# Designing a nanobody against ribosomal protein uL24

The surface covered by the binder consisted of strands and adjoining loops on large ribosomal subunit protein uL24 from Cupriavidus taiwanensis. It mixed hydrophobic side chains with lysines, glutamines and exposed backbone. All structures and binding outcomes here were computed from models of the complex, not measured.

Target sequence: MNKIRKGDEVIVLTGKDKGKRGTVQAVLGDKVAVQGVNIAKKHARPNPMLGTTGGVVDKVMPLHISNVALVDANGKPSRVGIKVEDGKRVRVLKTTGAVVAA

Starting nanobody (VHH): DVQLVESGGGLVQPGGSLRLSCAASGRTVSTLTTGWFRQAPGKEREFVVAIGRSGYTEDAVSLEGRFTISRDNAKNTVYLQINSLRPEDTAVYYCASNESRYYFDWSYTEFFDYWGQGTLVTVSS

Predicted starting complex, target first:
């Protein structure tokens, strides 16, 4: 059951990025990559054949899915529940009852 | 909505070269991360090379630098130059992109939002 999906807006619950919000770019098993969150500085290799000089880039590193939560309309972290509506499973935010699109 | 169309595939001799094109629409390629993946029959898609918005590139080390990516903003097209072709390079080659300004571990297909339908490269034995 994938309670957090690509495209969701999430908030970081713990650690150095606590309180930061971002869009889920990918779900990789029990980890998620969130845009702008858990940034590692990487040295980009220069490629003389292409004329690129390299440099420092911001790379998003995945974090465990338990360290994030969906954000409700009030800006608060919310757990995700599953509700059956008209024979279809939909995700709902437990704080507000609102249906989560996508 | 971004659309990607690959072209340039075909039958080539071992040791030859081929340039594949990925024509984009919906967004300019300068605002996209664009990558190339390939899928040989019966295998998973595997990462080949990608170029980020800033021009940063990363390639699969196992391919020994034989695959070079480039970007032509005026034509809204990304190219894959394949040199020193080998029979094991036979695969369907896919162009893929995402709109993020951040870099990711591009070896994972999960980071790419838009995919072309692929172009077949066959290297004769």
């Amino acid at each position: 059951m994938n309670k957090i999906r690509k495209g969701d807006e999430v908030i970081v619950l713990t650690g150095k990025d606590k309180g930061k919000r971002g869009t889920v770019q990918a779900v990789l098993g029990d980890k998620v990559a969130v845009q702008g969150v858990n940034i590692a500085k990487k040295h980009a290799r220069p490629n003389p054949m292409l004329g690129t000089t390299g440099g420092v880039v911001d790379k998003v590193m995945p974090l465990h899915i338990s360290n994030v939560a969906l954000v409700d309309a009030n800006g608060k972290p919310s757990r995700v529940g599953i509700k059956v509506e008209d024979g279809k499973r939909v995700r709902v935010l437990k704080t507000t009852g609102a249906v989560v699109a996508a | 909505d971004v659309q990607l169309v690959e072209s340039g595939g075909g039958l080539v001799q071992p040791g030859g070269s081929l340039r594949l094109s990925c024509a984009a629409s919906g967004r300019t390629v300068s605002t996209l991360t664009t990558g190339w993946f390939r899928q040989a029959p019966g295998k998973e898609r595997e990462f080949v090379v990608a170029i980020g918005r800033s021009g940063y590139t990363e390639d699969a080390v196992s391919l020994e630098g034989r695959f070079t990516i480039s970007r032509d903003n005026a034509k809204n097209t990304v190219y894959l130059q394949i040199n020193s072709l080998r029979p094991e390079d036979t695969a369907v080659y896919y162009c893929a992109s995402n709109e993020s300004r951040y870099y990711f571990d591009w070896s994972y297909t999960e980071f790419f939002d838009y995919w072309g339908q692929g172009t077949l490269v066959t290297v004769s034995s």

Numbering is sequential along each chain, with no antibody scheme applied. The binder's CDR3 supplied most initial contacts, lying against target Asp58 to Val60 and reaching across to target Gln25, Leu28 and Lys6. CDR2 and the framework met target Leu50. Each trial mutated the binder and was compared with the reference, the best design up to then, beginning with the starting nanobody.

## 1. Positions 110, 111 and 112

Mutating glutamate 110 to tryptophan, phenylalanine 111 to asparagine and phenylalanine 112 to leucine was expected to reduce affinity sharply. This CDR3 stretch had hydrogen-bonded through its backbone to target Lys6 and Gln25, while Phe111 covered target Gln25, Ala26, Leu28 and Ala33. The variant could not be placed reliably, and no single mutation could be blamed.

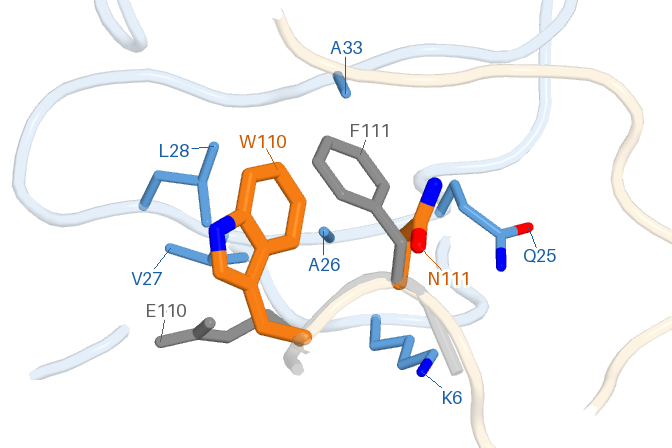
Trp110 and Asn111 overlaid on the earlier pose near target Lys6, Gln25 and Leu28, with old side chains gray, new ones orange and target residues blue. These views use one predicted model apiece and draw its polar contacts as dashes; a bond that most other predictions lack is treated as absent in the text.

## 2. Position 103

Predicted affinity decreased when tyrosine 103 was mutated to arginine in CDR3. Both residues rested against target Val57 and Lys59, but arginine brought a positive charge close to that lysine. Backbone pairing with target Val60 survived, while pairing with target Asp58 and a framework contact with target Leu50 disappeared. Charge repulsion was a plausible cause.

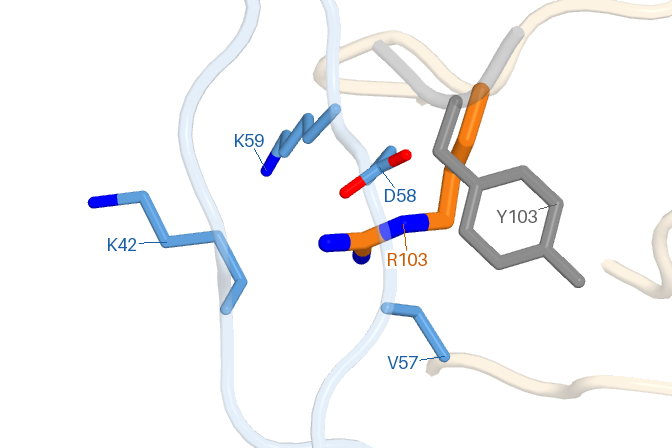
Tyrosine 103 to arginine, beside target Val57, Asp58 and Lys59.

## 3. Position 98

Changing asparagine 98 to aspartate made the nanobody far less likely to bind, by the model. This CDR3 residue had only grazed target Gln25, yet the variant had no dependable pose. The contacts did not explain so large an effect.

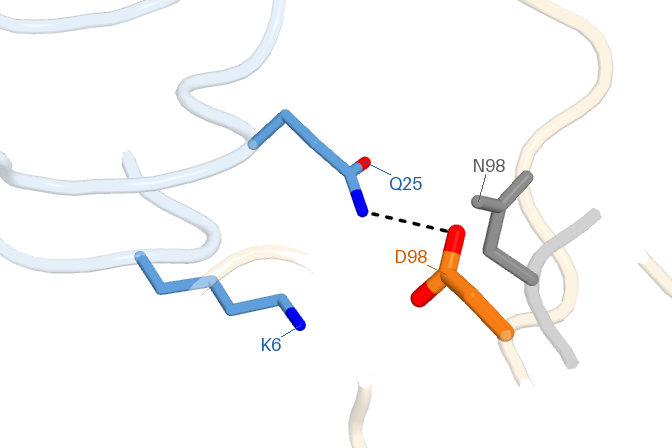
Asparagine 98 to aspartate, with target Lys6 and Gln25.

## 4. Positions 102 and 103

With tyrosine 102 to tryptophan and tyrosine 103 to proline, predicted affinity decreased greatly, and the binding mode became uncertain. Tyr102 in CDR3 had nestled against target Gln35, Gly36, Ile39, Asp58 and Val60, where a larger ring may not have fitted. Proline lacks a backbone NH, so it may also have disrupted the pairing with the target strand.

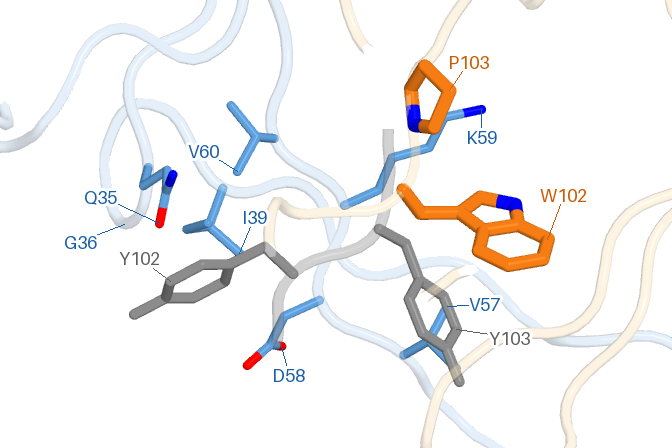
Trp102 and Pro103 overlaid on the earlier pose, near target Ile39 and Val57 to Val60.

## 5. Positions 98, 102 and 103

Asparagine 98 to aspartate, tyrosine 102 to glutamine and tyrosine 103 to phenylalanine were together expected to reduce affinity severely. No trustworthy complex emerged. Glutamine removed the ring that had lain against target Ile39 and Val60, but Asp98 alone had already caused a large predicted loss, so little could be learned about the other mutations.

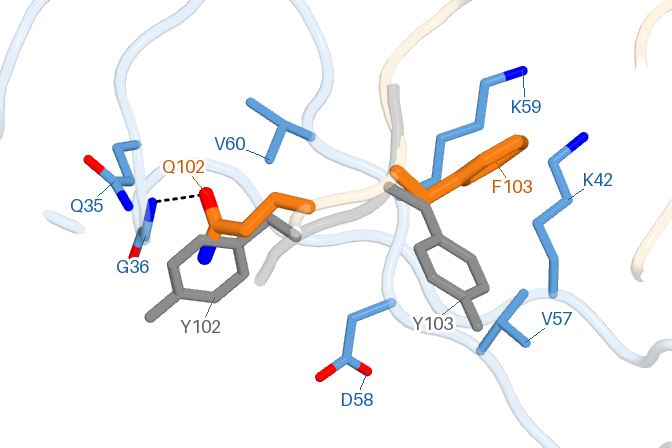
Gln102 and Phe103, with target Gln35, Gly36 and Val57 to Val60.

## 6. Positions 108 and 113

A variant combining tyrosine 108 to arginine with aspartate 113 to methionine was much less likely to bind, by the model. In CDR3, Tyr108 had leaned on target Leu28, and Asp113 had formed a salt bridge with target Lys6. Adding charge beside the leucine or removing it beside the lysine could have been responsible, but the pose was too uncertain to tell.

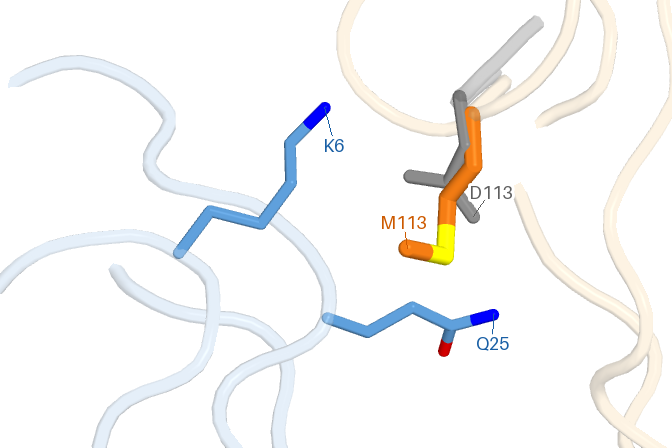
Aspartate 113 to methionine, with target Lys6 and Gln25.

## 7. Position 110

Mutating glutamate 110 to leucine was expected to reduce affinity. Leucine preserved the backbone hydrogen bond to target Lys6 and the contact with target Leu28. However, binder Tyr108 left that leucine, and binder Phe112 lost its backbone bond to the lysine, suggesting that the mutation had shifted the loop.

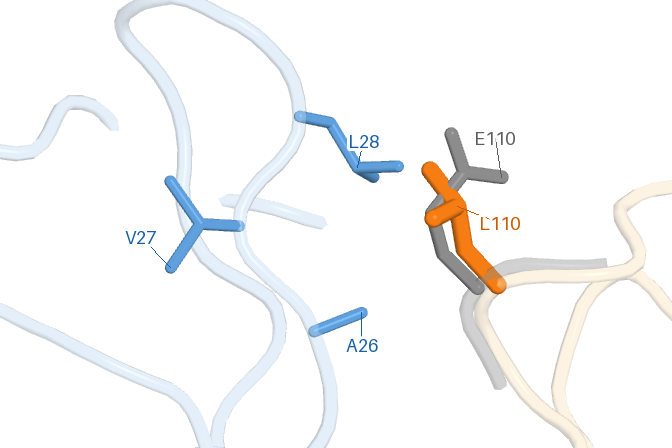
Glutamate 110 to leucine, beside target Ala26, Val27 and Leu28.

## 8. Positions 102 and 105

Tyrosine 102 to arginine, paired with aspartate 105 to serine, brought a steep decrease in predicted affinity. The pair removed the ring beside target Ile39 and Val60 and an acid at the edge of target Lys59. Making CDR3 more positive may have suited this lysine-bearing surface poorly, although no reliable pose was available to check.

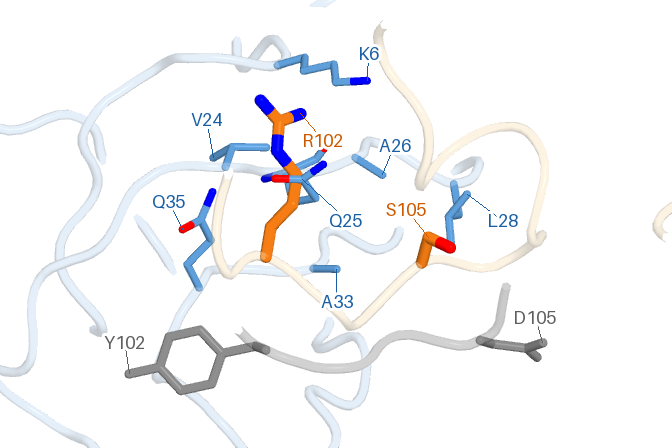
Arg102 and Ser105 overlaid on the earlier pose, with target Gln25, Ala33 and Gln35.

## 9. Positions 55 and 113

After glycine 55 to histidine and aspartate 113 to glutamate, the model rated binding far less likely and settled on no clear pose. Gly55 in CDR2 had only brushed target Thr52. Glutamate kept the charge that had paired with target Lys6, so its extra length or the bulk of histidine may have mattered.

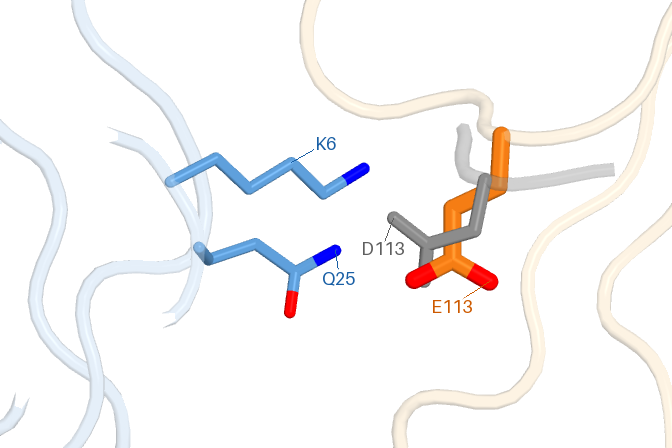
Aspartate 113 to glutamate, near target Lys6 and Gln25.

## 10. Positions 51 and 103

Isoleucine 51 to valine and tyrosine 103 to aspartate increased predicted affinity, and this variant became the reference. Val51 in CDR2 reached target Leu50, which isoleucine had not steadily touched. Asp103 gave up contact with target Val57 but kept the backbone pairing with target Asp58 and Val60, placing an acid against target Lys59.

That lysine also gained a salt bridge from binder Glu58, plus packing and a hydrogen bond from binder Tyr56. These gains apparently outweighed losses at target Ala44, Leu50 and Lys6, though the credit could not be divided between the mutations.

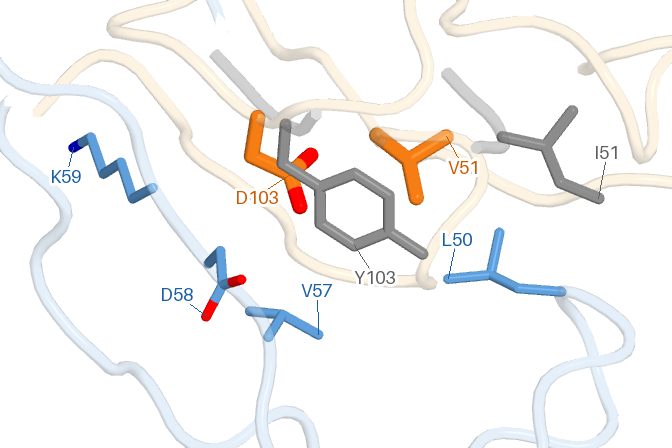
Val51 and Asp103, with target Leu50 and Val57 to Lys59.

## 11. Position 111

The mutation of phenylalanine 111 to valine was expected to enhance affinity and was carried forward. The ring's packing against target Gln25, Ala26, Leu28 and Ala33 vanished, as did the hydrogen bond from binder Tyr56 to target Lys59. In exchange, Val111's backbone and binder Asp113 bonded to target Gln25, and the backbones of binder Glu110 and Phe112 bonded to target Lys6. The smaller side chain probably let the loop settle into better hydrogen-bonding geometry.

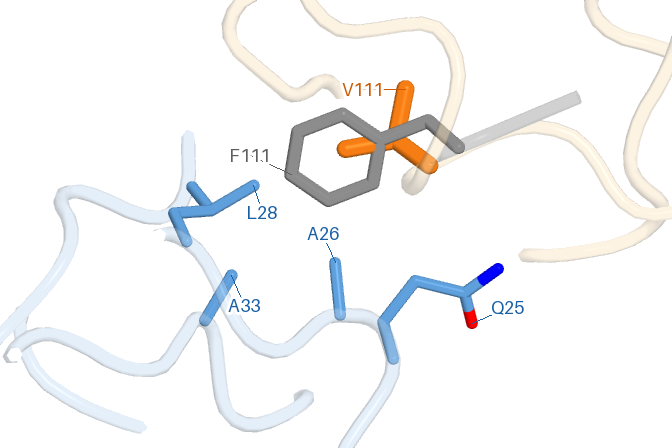
Phenylalanine 111 to valine, facing target Gln25, Ala26, Leu28 and Ala33.

## 12. Positions 33, 57 and 103

Threonine 33 to asparagine, threonine 57 to glutamine and aspartate 103 to asparagine made binding more likely, by the model, and all entered the reference. Position 33 in CDR1 made no stable contact either way, and Gln57 in CDR2 only skimmed target Asn47 and Leu50.

Asn103 kept the strand pairing and added a hydrogen bond to the backbone of target Asp58, as an amide can do by donating hydrogen. Binder Tyr56 regained its bond to target Lys59, while binder Tyr102 lost contact with target Asp58. Asn103 was a plausible contributor but was not tested alone.

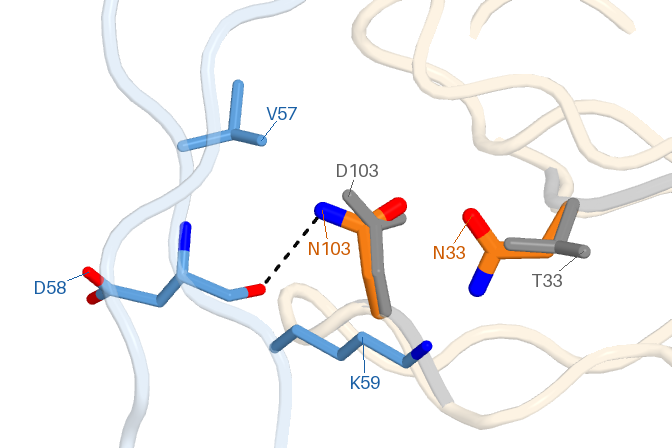
Asn103 and Asn33, with target Val57, Asp58 and Lys59.

## 13. Positions 103 and 110

Predicted affinity decreased markedly with asparagine 103 to glycine and glutamate 110 to phenylalanine. Glycine retained the strand pairing but lost the extra bond to target Asp58 and the packing on target Lys59. Phe110 still bonded to target Lys6 but no longer lay against target Leu28. Backbone bonds alone seemed insufficient across these two sites.

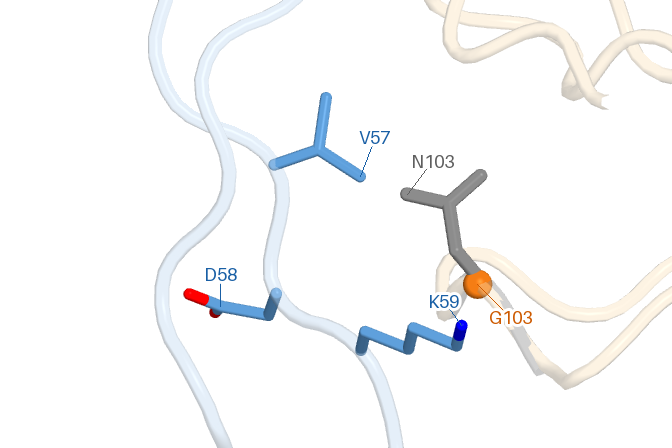
Asparagine 103 to glycine, beside target Val57, Asp58 and Lys59.

## 14. Positions 58 and 102

Combining glutamate 58 to tyrosine with tyrosine 102 to serine was expected to reduce affinity. CDR2 lost its salt bridge to target Lys59, and binder Tyr56 withdrew from target Lys42 and Lys59. Ser102 hydrogen-bonded to the backbone of target Gly36 but could not reproduce the ring's broad packing. New contacts with target Val34, Ala44 and Lys59 apparently did not compensate.

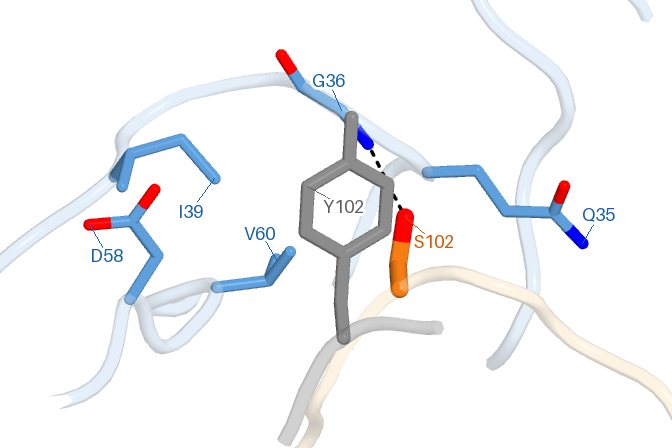
Tyrosine 102 to serine, among target Gln35, Gly36, Ile39 and Val60.

## 15. Positions 54, 56 and 111

Serine 54 to isoleucine, tyrosine 56 to aspartate and valine 111 to glutamate left the nanobody far less likely to bind, by the model. In CDR2, Ser54 had been peripheral, whereas Tyr56 had spanned target Lys42, Val57 and Lys59. Losing that ring or putting a charge near target Leu28 may have been costly, but the variant's pose remained unresolved.

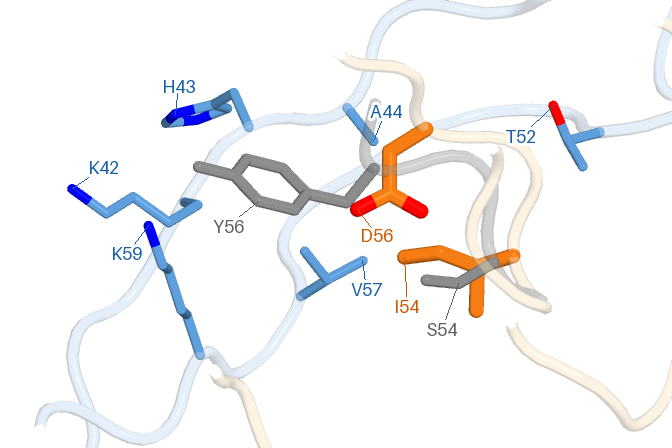
Ile54 and Asp56 overlaid on the earlier pose, near target Lys42, Thr52, Val57 and Lys59.

## 16. Position 108

Mutating tyrosine 108 to phenylalanine left predicted affinity essentially unchanged, and the reference kept tyrosine. Both rings rested on target Leu28, suggesting that the hydroxyl contributed little.

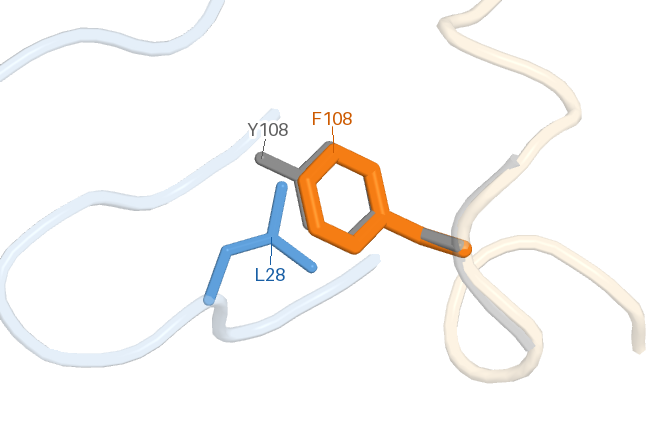
Tyrosine 108 to phenylalanine, against target Leu28.

## 17. Positions 55, 56 and 105

Glycine 55 to leucine, tyrosine 56 to aspartate and aspartate 105 to tyrosine decreased predicted affinity. Each made contacts: Leu55 with target Thr52, Asp56 through a salt bridge to target Lys59, and Tyr105 with target Lys59, Met61 and Pro62. However, position 56 lost its packing on the target lysines, framework Arg71 stopped packing on target Leu50, and binder Asn103 lost backbone pairing with target Asp58. The additions may have displaced more valuable interactions.

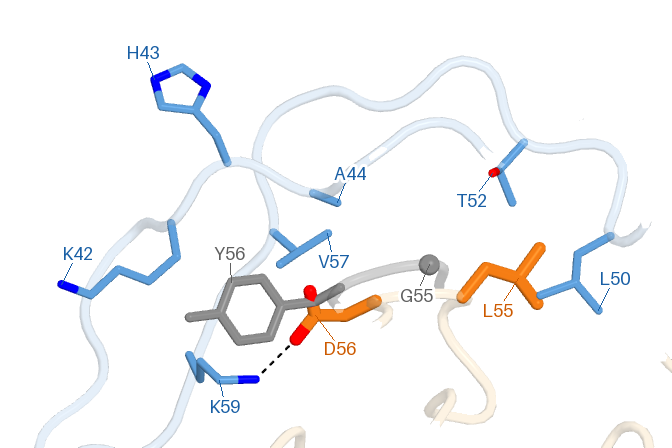
Leu55 and Asp56, with target Lys42, Thr52, Val57 and Lys59.

## 18. Positions 55, 108 and 111

Glycine 55 to tyrosine, tyrosine 108 to threonine and valine 111 to phenylalanine were expected to reduce affinity greatly. Tyr55 hydrogen-bonded to target Lys59 and Phe111 recovered its former packing, but Thr108 hardly reached target Leu28. Binder Tyr102 left target Ile39, Asn103 lost pairing with target Asp58, and Asp113 lost its bond to target Gln25. This agreed with the earlier preference for valine at 111, without isolating it.

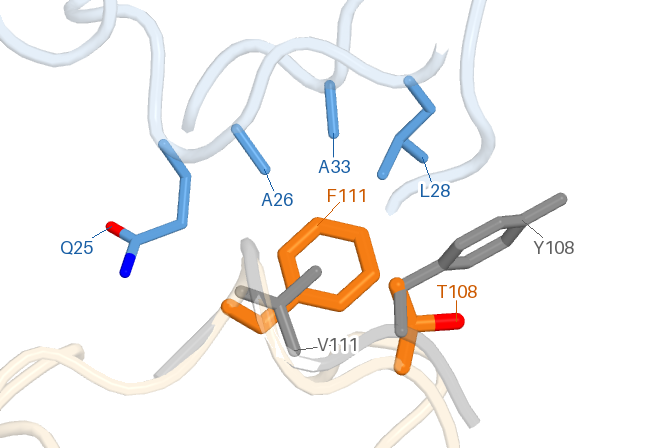
Thr108 and Phe111, with target Gln25, Ala26, Leu28 and Ala33.

## 19. Positions 56, 103 and 105

Tyrosine 56 to arginine, asparagine 103 to lysine and aspartate 105 to glutamate produced a large decrease in predicted affinity, with no credible pose. Positions 56 and 103 had both touched target Lys59, while 105 had lain at its fringe. Repulsion from the new positive charges was a reasonable inference, consistent with Arg103 earlier.

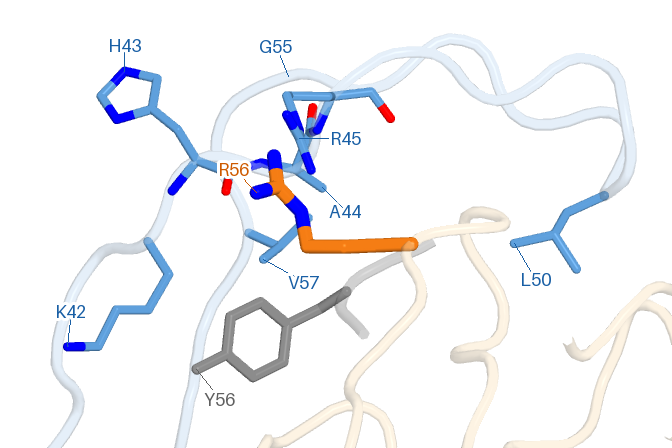
Arg56 overlaid on the earlier pose, near target Lys42, Arg45 and Val57.

## The resulting design

The best design came from trial 12. It differed from the start by Asn33, Val51, Gln57, Asn103 and Val111, had a confidently modeled interface and was predicted to bind far better.

Final sequence: DVQLVESGGGLVQPGGSLRLSCAASGRTVSTLNTGWFRQAPGKEREFVVAVGRSGYQEDAVSLEGRFTISRDNAKNTVYLQINSLRPEDTAVYYCASNESRYNFDWSYTEVFDYWGQGTLVTVSS

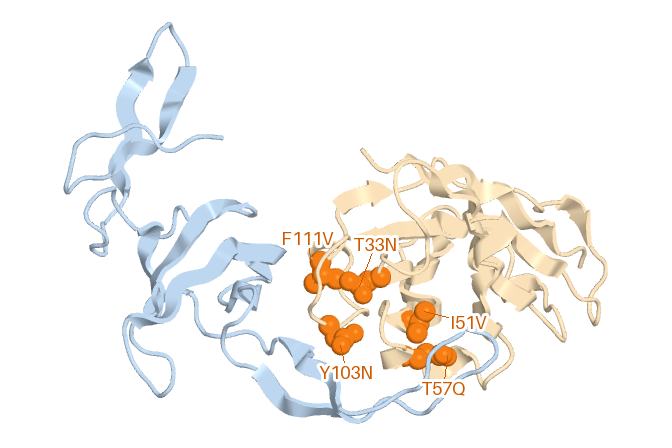
The final complex, with the target pale blue, the binder pale orange and side chains that differ from the start as orange spheres.

## What the predictions favored on this target

The predictions favored a CDR3 paired backbone to backbone with target Asp58 and Val60. The best designs had a compact polar residue, asparagine or aspartate, at binder position 103, flanked by aromatic Tyr102 and Phe104 against target Gln35 and Val60. Target Lys59 was served by the ring and hydroxyl of binder Tyr56 and the charge of binder Glu58.

At the other end of CDR3, the model preferred valine to phenylalanine at 111, with the backbone of 110 to 112 bonded to target Lys6 and Gln25 and Asp113 engaging both. Target Leu28 suited binder Glu110 and either aromatic ring tested at 108. Binder Val51 and framework Thr68, Ser70 and Arg71 completed the interface at target Met49 and Leu50.

The predictions argued against positive charge near target Lys59, aspartate at 98 and leucine at 110. Replacing Tyr56, Tyr102 or Asp113, or enlarging Gly55, also accompanied predicted losses, though only in combination with other mutations. Added packing was generally disfavored when it came at the expense of the backbone hydrogen bonds.